How do you grip a protein surface where greasy side chains sit right beside backbone groups that need hydrogen-bond partners? That is the problem posed by this DUF3870 domain-containing protein from Bacillaceae, whose site spans strands, loops and flanking helices.

The target sequence: MVSNNTILTTGFAQLPKGTTQYEKYQSLAVVLVINVETEVIEDVEFTFIADLTNYYLTSLVRGYDLKQGINPLIEILRSRVLIPSQGAVIQSIKSAWDRYKESKTLAYAL

The starting design, a 65-residue minibinder with two helices joined by a loop: SERERLRAELRRLDAQIDAANREMMGYGERNASDVSQETQLRFAEYFAHLKSLMRRFRRVEAELS

In silico complex, binder last:
């Protein structure tokens, strides 16, 4: 269940050539649900076909406090996600983070 | 046979997943610099459709195992 004080951001990245998903789908997408008061990632989903991969990634990302910046999360992903698509996972998350940051900047501009 | 029907359904779902992914990515690329909630929620609609097809695919695949 997501709270009333959330926004949704999205990100995507190209999968590395030579993976089975690249030949079929070419890309990876992520959706983040972020609480705007706490800046905690309340929920996350990825577009991997394999349920286990999506589940494991969710377990690493859900609950992350973005007030720390994105780099500690990237370090977790680098150390724990030892698959050929690691770069795409990281890039998709950074893409969604950039959109989140930009959306905050626009809110200040009125 | 039942297995032949299930394999045909997997092929149909696989093609639908490929098409849904292409539509989602096309929308995302055309709107890559737009951070508005309207655009993010529209992307999420494509995303949800793709995920629903993936879930159906996994259910049929499990029936073949």
């Amino acid at each position: 269940m997501v709270s009333n004080n959330t926004i949704l951001t999205t990100g995507f990245a190209q999968l590395p050539k030579g993976t089975t998903q690249y030949e079929k789908y070419q890309s990876l997408a992520v959706v983040l649900v972020i609480n705007v008061e706490t800046e905690v990632i309340e929920d996350v989903e990825f577009t991997f076909i394999a349920d286990l991969t999506n589940y494991y990634l969710t377990s690493l990302v859900r609950g992350y406090d973005l007030k720390q910046g994105i780099n500690p999360l990237i370090e977790i992903l680098r150390s724990r996600v030892l698959i050929p698509s690691q770069g795409a996972v990281i890039q998709s998350i950074k893409s969604a983070w950039d959109r989140y940051k930009e959306s905050k900047t626009l809110a200040y501009a009125l | 046979s039942e297995r032949e029907r299930l394999r045909a359904e997997l092929r149909r779902l696989d093609a639908q997943i490929d098409a849904a992914n292409r539509e989602m990515m096309g929308y995302g690329e055309r709107n890559a610099s737009d951070v508005s909630q309207e655009t993010q929620l529209r992307f999420a609609e494509y995303f949800a459709h793709l995920k629903s097809l993936m879930r159906r695919f996994r259910r049929v695949e499990a029936e073949l195992s």

Nothing here is measured in a lab: the structures are computed, and so is the verdict on every mutation. Mutations are always in the binder, and each candidate is built on and compared with the incumbent, the best design so far.

If we put phenylalanine in place of Ala32, leucine in place of Gln40 and alanine in place of Lys51, do we lose affinity? Yes, predicted affinity falls sharply. In the starting design, Gln40 hydrogen-bonds to the target's Thr10, Lys51 to the backbone of its Phe46, and the Ala32 backbone to its Arg99. Leucine and alanine have no polar side-chain groups to offer, but the candidate cannot be placed reliably, so no single mutation can be blamed.

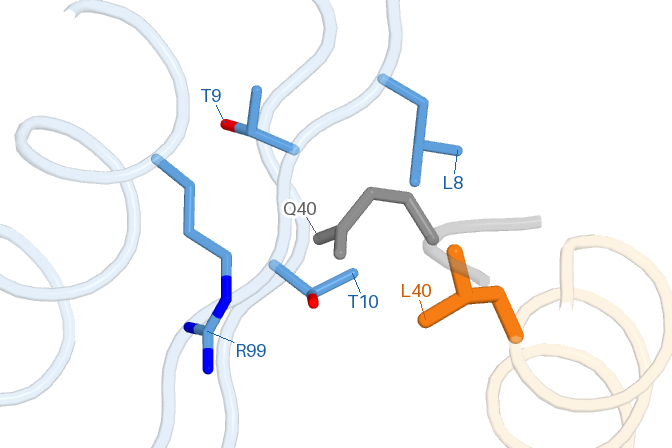
Leucine in place of Gln40, laid onto the earlier pose near Leu8, Thr10 and Arg99, with the old side chain gray, the new one orange and target residues blue. In every panel, a dashed line is a polar contact in that particular model; some don't hold up in repeat predictions, and the text doesn't count them.

Does tryptophan in place of Gln40, on its own, improve on the incumbent? No, predicted binding declines steeply. Gln40, on the second helix, rests against the target's Leu8 and bonds to both the backbone and side chain of Thr10. With tryptophan, no convincing complex emerges. The large ring probably cannot fit here while supplying those bonds.

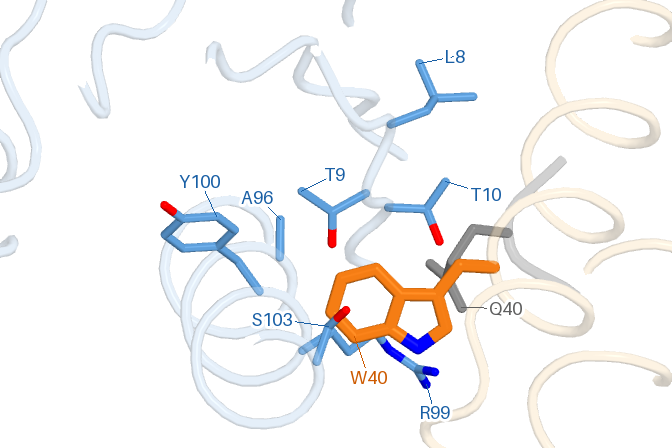
Tryptophan in place of Gln40, with the target's Leu8, Thr10, Arg99 and Tyr100.

Would serine in place of Asn21 compromise the binder's hold? Unlikely; the hold is predicted to tighten, and this candidate becomes the incumbent. Asn21, on the first helix, touches the target's Tyr25 and hydrogen-bonds to its backbone and to Ser27. Serine keeps only the Ser27 bond in this model. The contacts alone don't explain the gain, though a smaller polar residue may let the helix settle more easily.

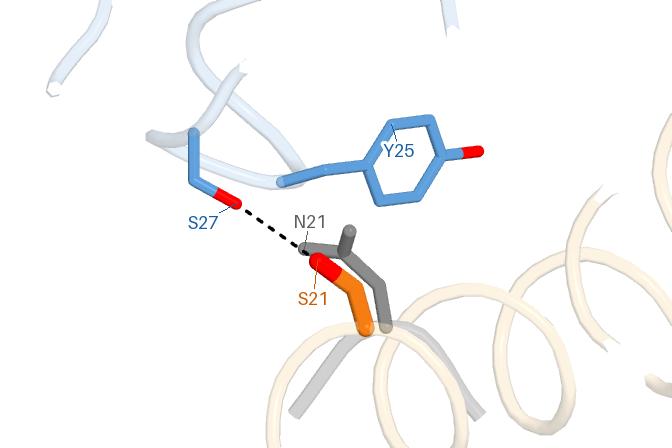
Serine in place of Asn21, beside the target's Tyr25 and Ser27.

Do serine in place of Asp14, lysine in place of Asp18 and valine in place of Phe47 improve binding, or are they a liability? They improve predicted binding, and all three carry forward. Position 14 gives up a salt bridge to the target's Lys24 and a hydrogen bond to Tyr25, while Lys18 only grazes those residues. Phe47 spreads across the target's strands, whereas valine touches just Val31 and Thr47. Binder Met54 gains contact with Phe48, and Lys51 stops resting on Thr47. Perhaps the helices seat better with less bulk at 47, but the credit cannot be divided.

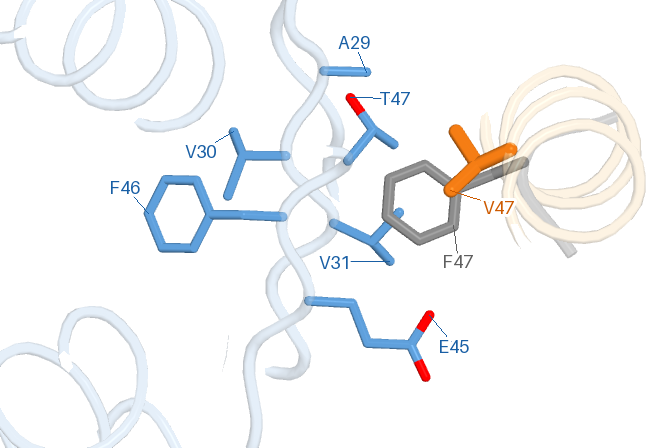
Valine in place of Phe47, facing the target's Ala29, Val31, Phe46 and Thr47.

Do glutamate in place of Lys18, serine in place of Val47 and arginine in place of Lys51 improve or worsen binding? They worsen it greatly in the prediction. The candidate's position is too uncertain to read contacts from. Serine would put a hydroxyl where valine meets the target's greasy Val31, and arginine might not reproduce lysine's bond to the Phe46 backbone. Reversing the charge at 18 could also matter.

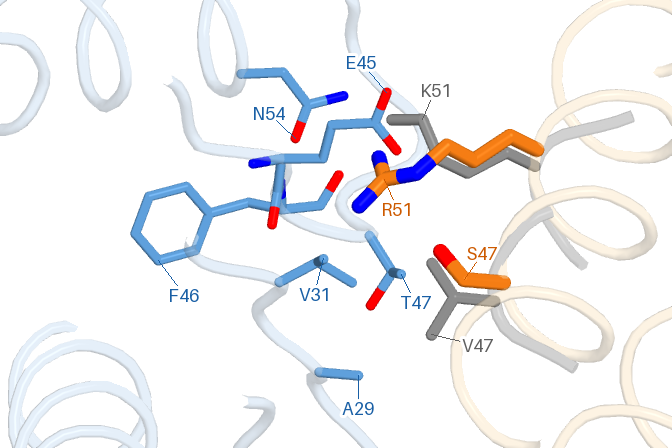
Arginine in place of Lys51 and serine in place of Val47, laid onto the earlier pose near the target's Val31, Phe46 and Thr47.

If we try leucine in place of Gln40, arginine in place of Phe43 and phenylalanine in place of Arg58, do we lose affinity? Yes, computed affinity drops heavily. No dependable binding arrangement appears, and each mutation changes the chemistry of an existing contact. Leucine cannot hydrogen-bond to the target's Thr10, arginine brings charge to the patch around Thr10, Phe12 and Ala29, and phenylalanine cannot form a salt bridge with Asp51.

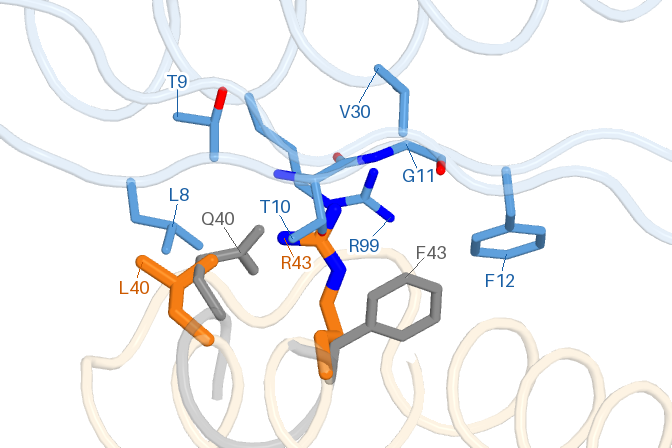
Arginine in place of Phe43 and leucine in place of Gln40, laid onto the earlier pose near the target's Leu8, Thr10 and Phe12.

Does the candidate with methionine in place of Ile17, leucine in place of Gly28 and leucine in place of Phe43 bind better than the incumbent? No, modelled binding is far weaker. Position 17 trades the target's Tyr25 for Ile49, and Leu28 leans on Phe12, which glycine hardly reaches. Leu43 keeps Thr10 and Phe12 but misses Ala29. Binder Ser21 and Arg58 also lose their hydrogen bonds to Ser27 and the Ile49 backbone, suggesting that the new packing shifts the binder.

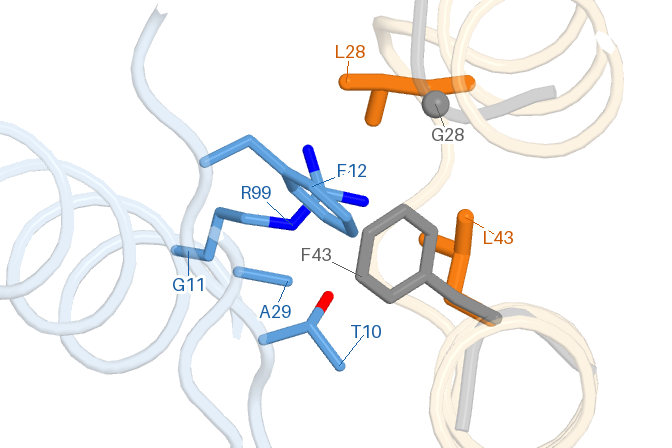
Leucine in place of both Phe43 and Gly28, near the target's Thr10, Phe12 and Ala29.

Would aspartate in place of Ser14, methionine in place of Gln37 and isoleucine in place of Leu50 compromise the hold? Yes, and badly, the prediction says. The restored Asp14 finds no steady partner. Met37 still lies against the target's Ile7 but lacks glutamine's hydrogen bond to the Leu8 backbone. Ile50 only brushes Thr47, where leucine sits firmly, and binder Ser21 loses its bond to Ser27. These losses may add up.

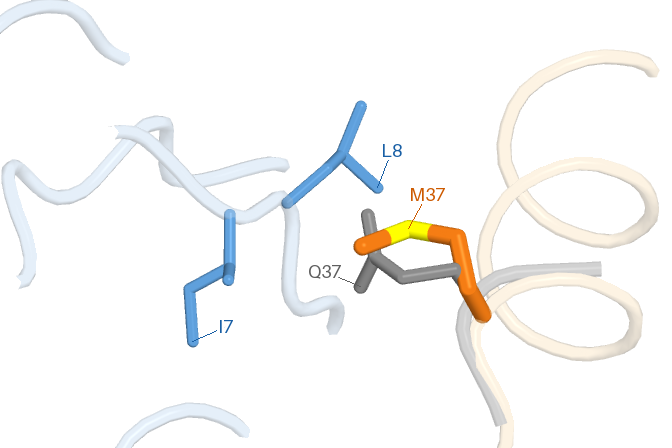
Methionine in place of Gln37, beside the target's Ile7 and Leu8.

Are methionine in place of Ala32 and tyrosine in place of Glu61 an improvement or a liability? They are a large predicted liability. Loop residue 32 keeps its backbone hydrogen bond to the target's Arg99, and position 61 has no lasting target contact before or after. The contacts leave this result unexplained.

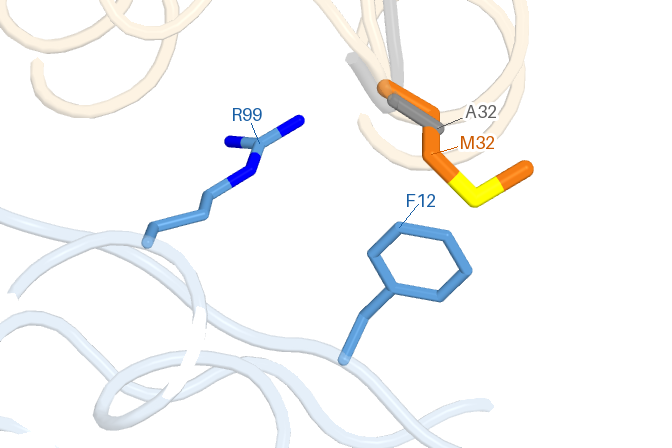
Methionine in place of Ala32, near the target's Phe12 and Arg99.

Does glutamate in place of Gln37 improve or worsen binding? It worsens predicted binding dramatically. Gln37, early in the second helix, lies on the target's Ile7 and bonds to the Leu8 backbone; with glutamate, the binder finds no clear placement. The two side chains have almost the same shape, but glutamate is charged and cannot donate a hydrogen bond. The site probably needs the amide as a donor, something methionine also lacks.

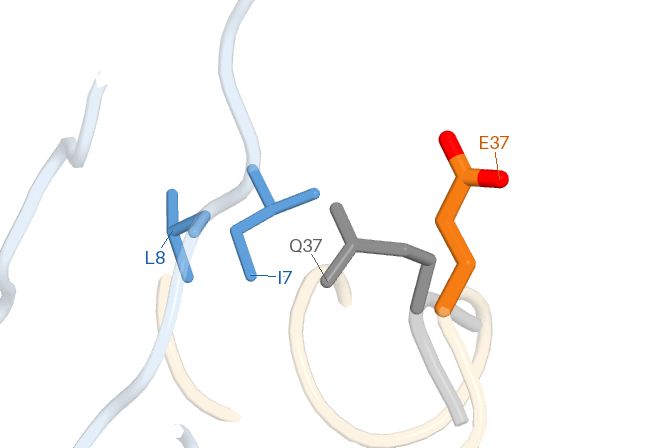
Glutamate in place of Gln37, laid onto the earlier pose beside the target's Ile7 and Leu8.

If we put aspartate in place of Val35 and alanine in place of Leu50, do we lose affinity? Yes, expected affinity plunges. Val35, in the loop, nestles against the target's Arg99, Glu102 and Ser103, while Leu50 covers Thr47. The candidate's docking is unresolved, but aspartate may be repelled by Glu102, and alanine may be too short to reach Thr47.

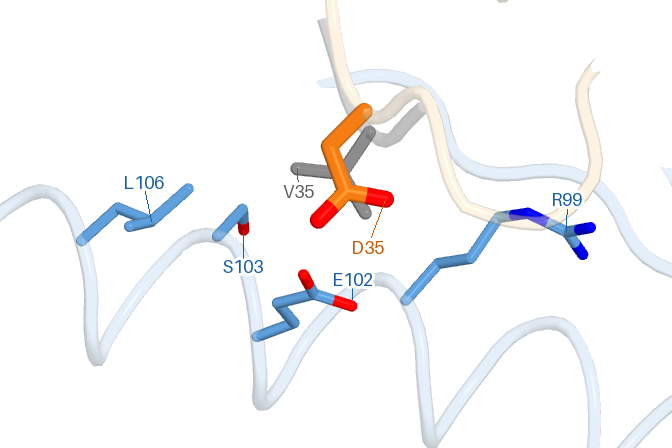
Aspartate in place of Val35, laid onto the earlier pose near the target's Arg99, Glu102 and Ser103.

Does the version with glutamate in place of both Ser14 and Asp34 beat the incumbent? No, predicted binding is much poorer. Ser14 has no steady partner and Asp34 only skims the target's Arg99, yet the candidate yields no trustworthy complex. Those faint contacts offer no explanation.

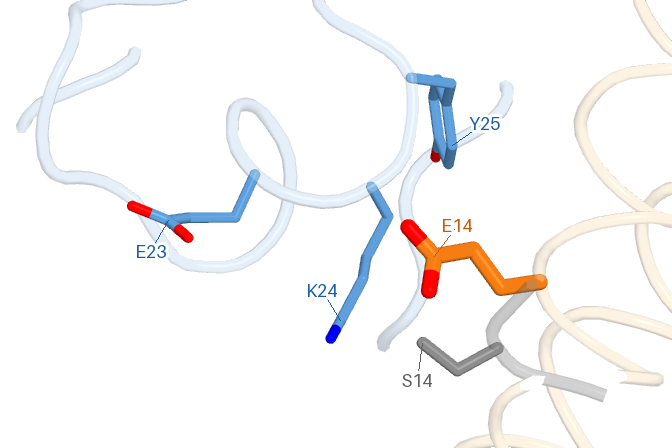
Glutamate in place of Ser14, near the target's Glu23, Lys24 and Tyr25.

Would asparagine in place of Gln40 and arginine in place of Tyr46 compromise the hold? Unlikely; the modelled hold tightens, and this candidate takes over as incumbent. Asn40 keeps the hydrogen bonds to the target's Thr10, adds bonds to the Leu8 backbone and Arg99, and touches Thr9. The backbone of binder Asp34 now bonds to Arg99 too. Position 46 has no steady target contact either way, so the shorter amide is the likelier cause, though it is not tested alone.

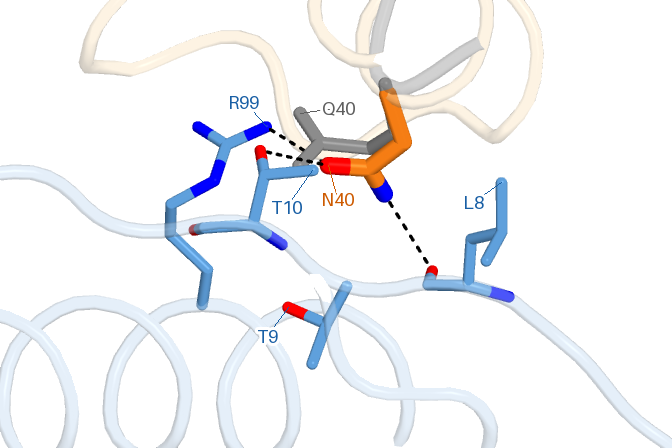
Asparagine in place of Gln40, among the target's Leu8, Thr9, Thr10 and Arg99.

Do tryptophan in place of Lys18, tyrosine in place of Asn40 and leucine in place of Val47 help, or are they a liability? They are a severe predicted liability. All three add bulk, and no credible pose results. Lys18 sits at the fringe, and Val47 meets the target's Val31. Tyrosine is the main suspect: it removes the amide that bonds to Leu8, Thr10 and Arg99, and tryptophan alone is already poorly tolerated at 40.

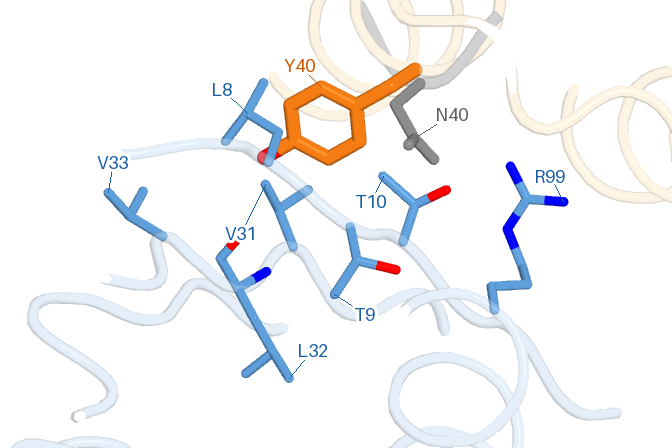
Tyrosine in place of Asn40, laid onto the earlier pose near the target's Leu8, Thr10 and Arg99.

Do phenylalanine in place of Leu41, tryptophan in place of Phe57 and lysine in place of Arg58 improve or worsen binding? They improve computed binding, and all three are kept. Phe41 stays on the target's Leu8. Trp57 rests on Ile49, whereas phenylalanine only grazes Lys24. Lys58 preserves the Asp51 salt bridge and the Ile49 backbone bond. Binder Asn40 and Met54 give up packing against Thr10 and Phe48, respectively. Extra cover for Ile49 is a plausible, unisolated source of the gain.

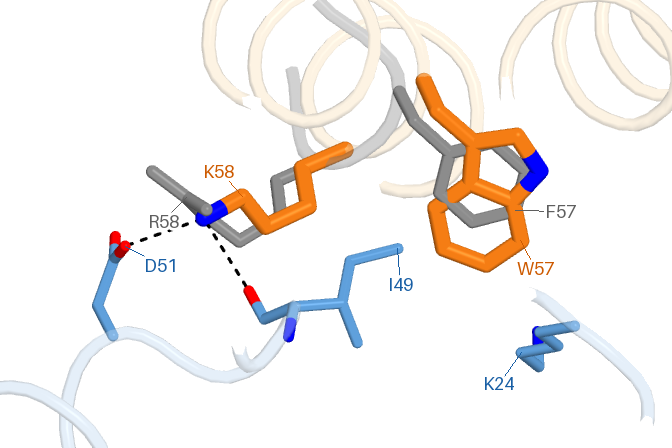
Lysine in place of Arg58 and tryptophan in place of Phe57, near the target's Lys24, Ile49 and Asp51.

If we use arginine in place of Ser21 and aspartate in place of Glu29, do we lose affinity? Yes, the predicted loss is large. In the incumbent, Ser21 bonds to the target's Ser27 and has regained its Tyr25 contacts. Arginine instead reaches the backbones of Ser27 and Thr47, while Asp29 still touches Phe12. Binder Lys18 loses Lys24, Met54 loses Tyr25, and Asn40 loses its Thr10 backbone bond. The long arginine may be nudging the binder out of position.

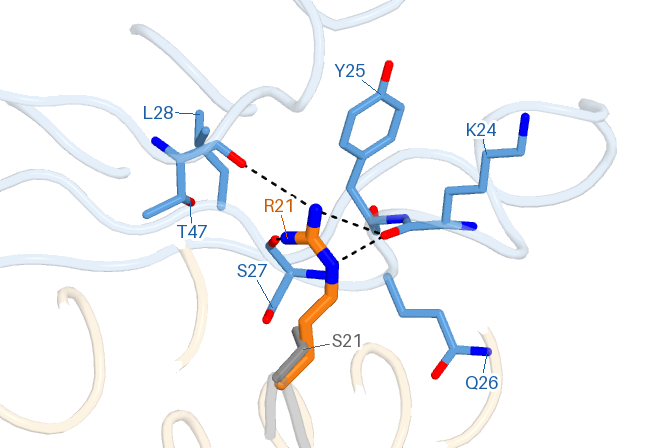
Arginine in place of Ser21, near the target's Tyr25, Ser27 and Thr47.

The best design overall is therefore the one that introduces Phe41, Trp57 and Lys58. It has a confidently modelled interface and is predicted to bind far better than the start.

Its sequence: SERERLRAELRRLSAQIKAASREMMGYGERNASDVSQETNFRFAERVAHLKSLMRRWKRVEAELS

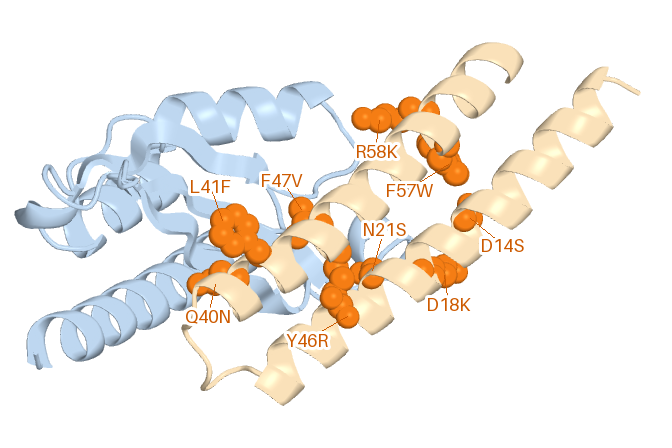
The final complex, with the target pale blue, the binder pale orange and side chains that differ from the start as orange spheres.

So what does this target want? The predictions favor neutral amides along the strand from its Ile7 to Thr10, with glutamine at binder position 37 and asparagine at 40. They favor a small polar residue at 21, facing Tyr25 and Ser27, and a positive charge at 58 for Asp51, while Lys51 holds the target's Phe46 backbone.

Around those bonds, the favored design uses nonpolar side chains: Val35 against the helix bearing Arg99, Phe41 on Leu8, Phe43 on Phe12 and Ala29, a compact Val47 on Val31, Leu50 on Thr47, and Met54 and Trp57 on Ile49. Many of these preferences rest on grouped mutations. The clearest things to avoid, each modelled alone, are a bulky ring at 40 and a negative charge at 37. More tentatively, the predictions argue against a long side chain at 21, charge at 35 or 43, and trading hydrogen bonds to the target's backbone for extra grease.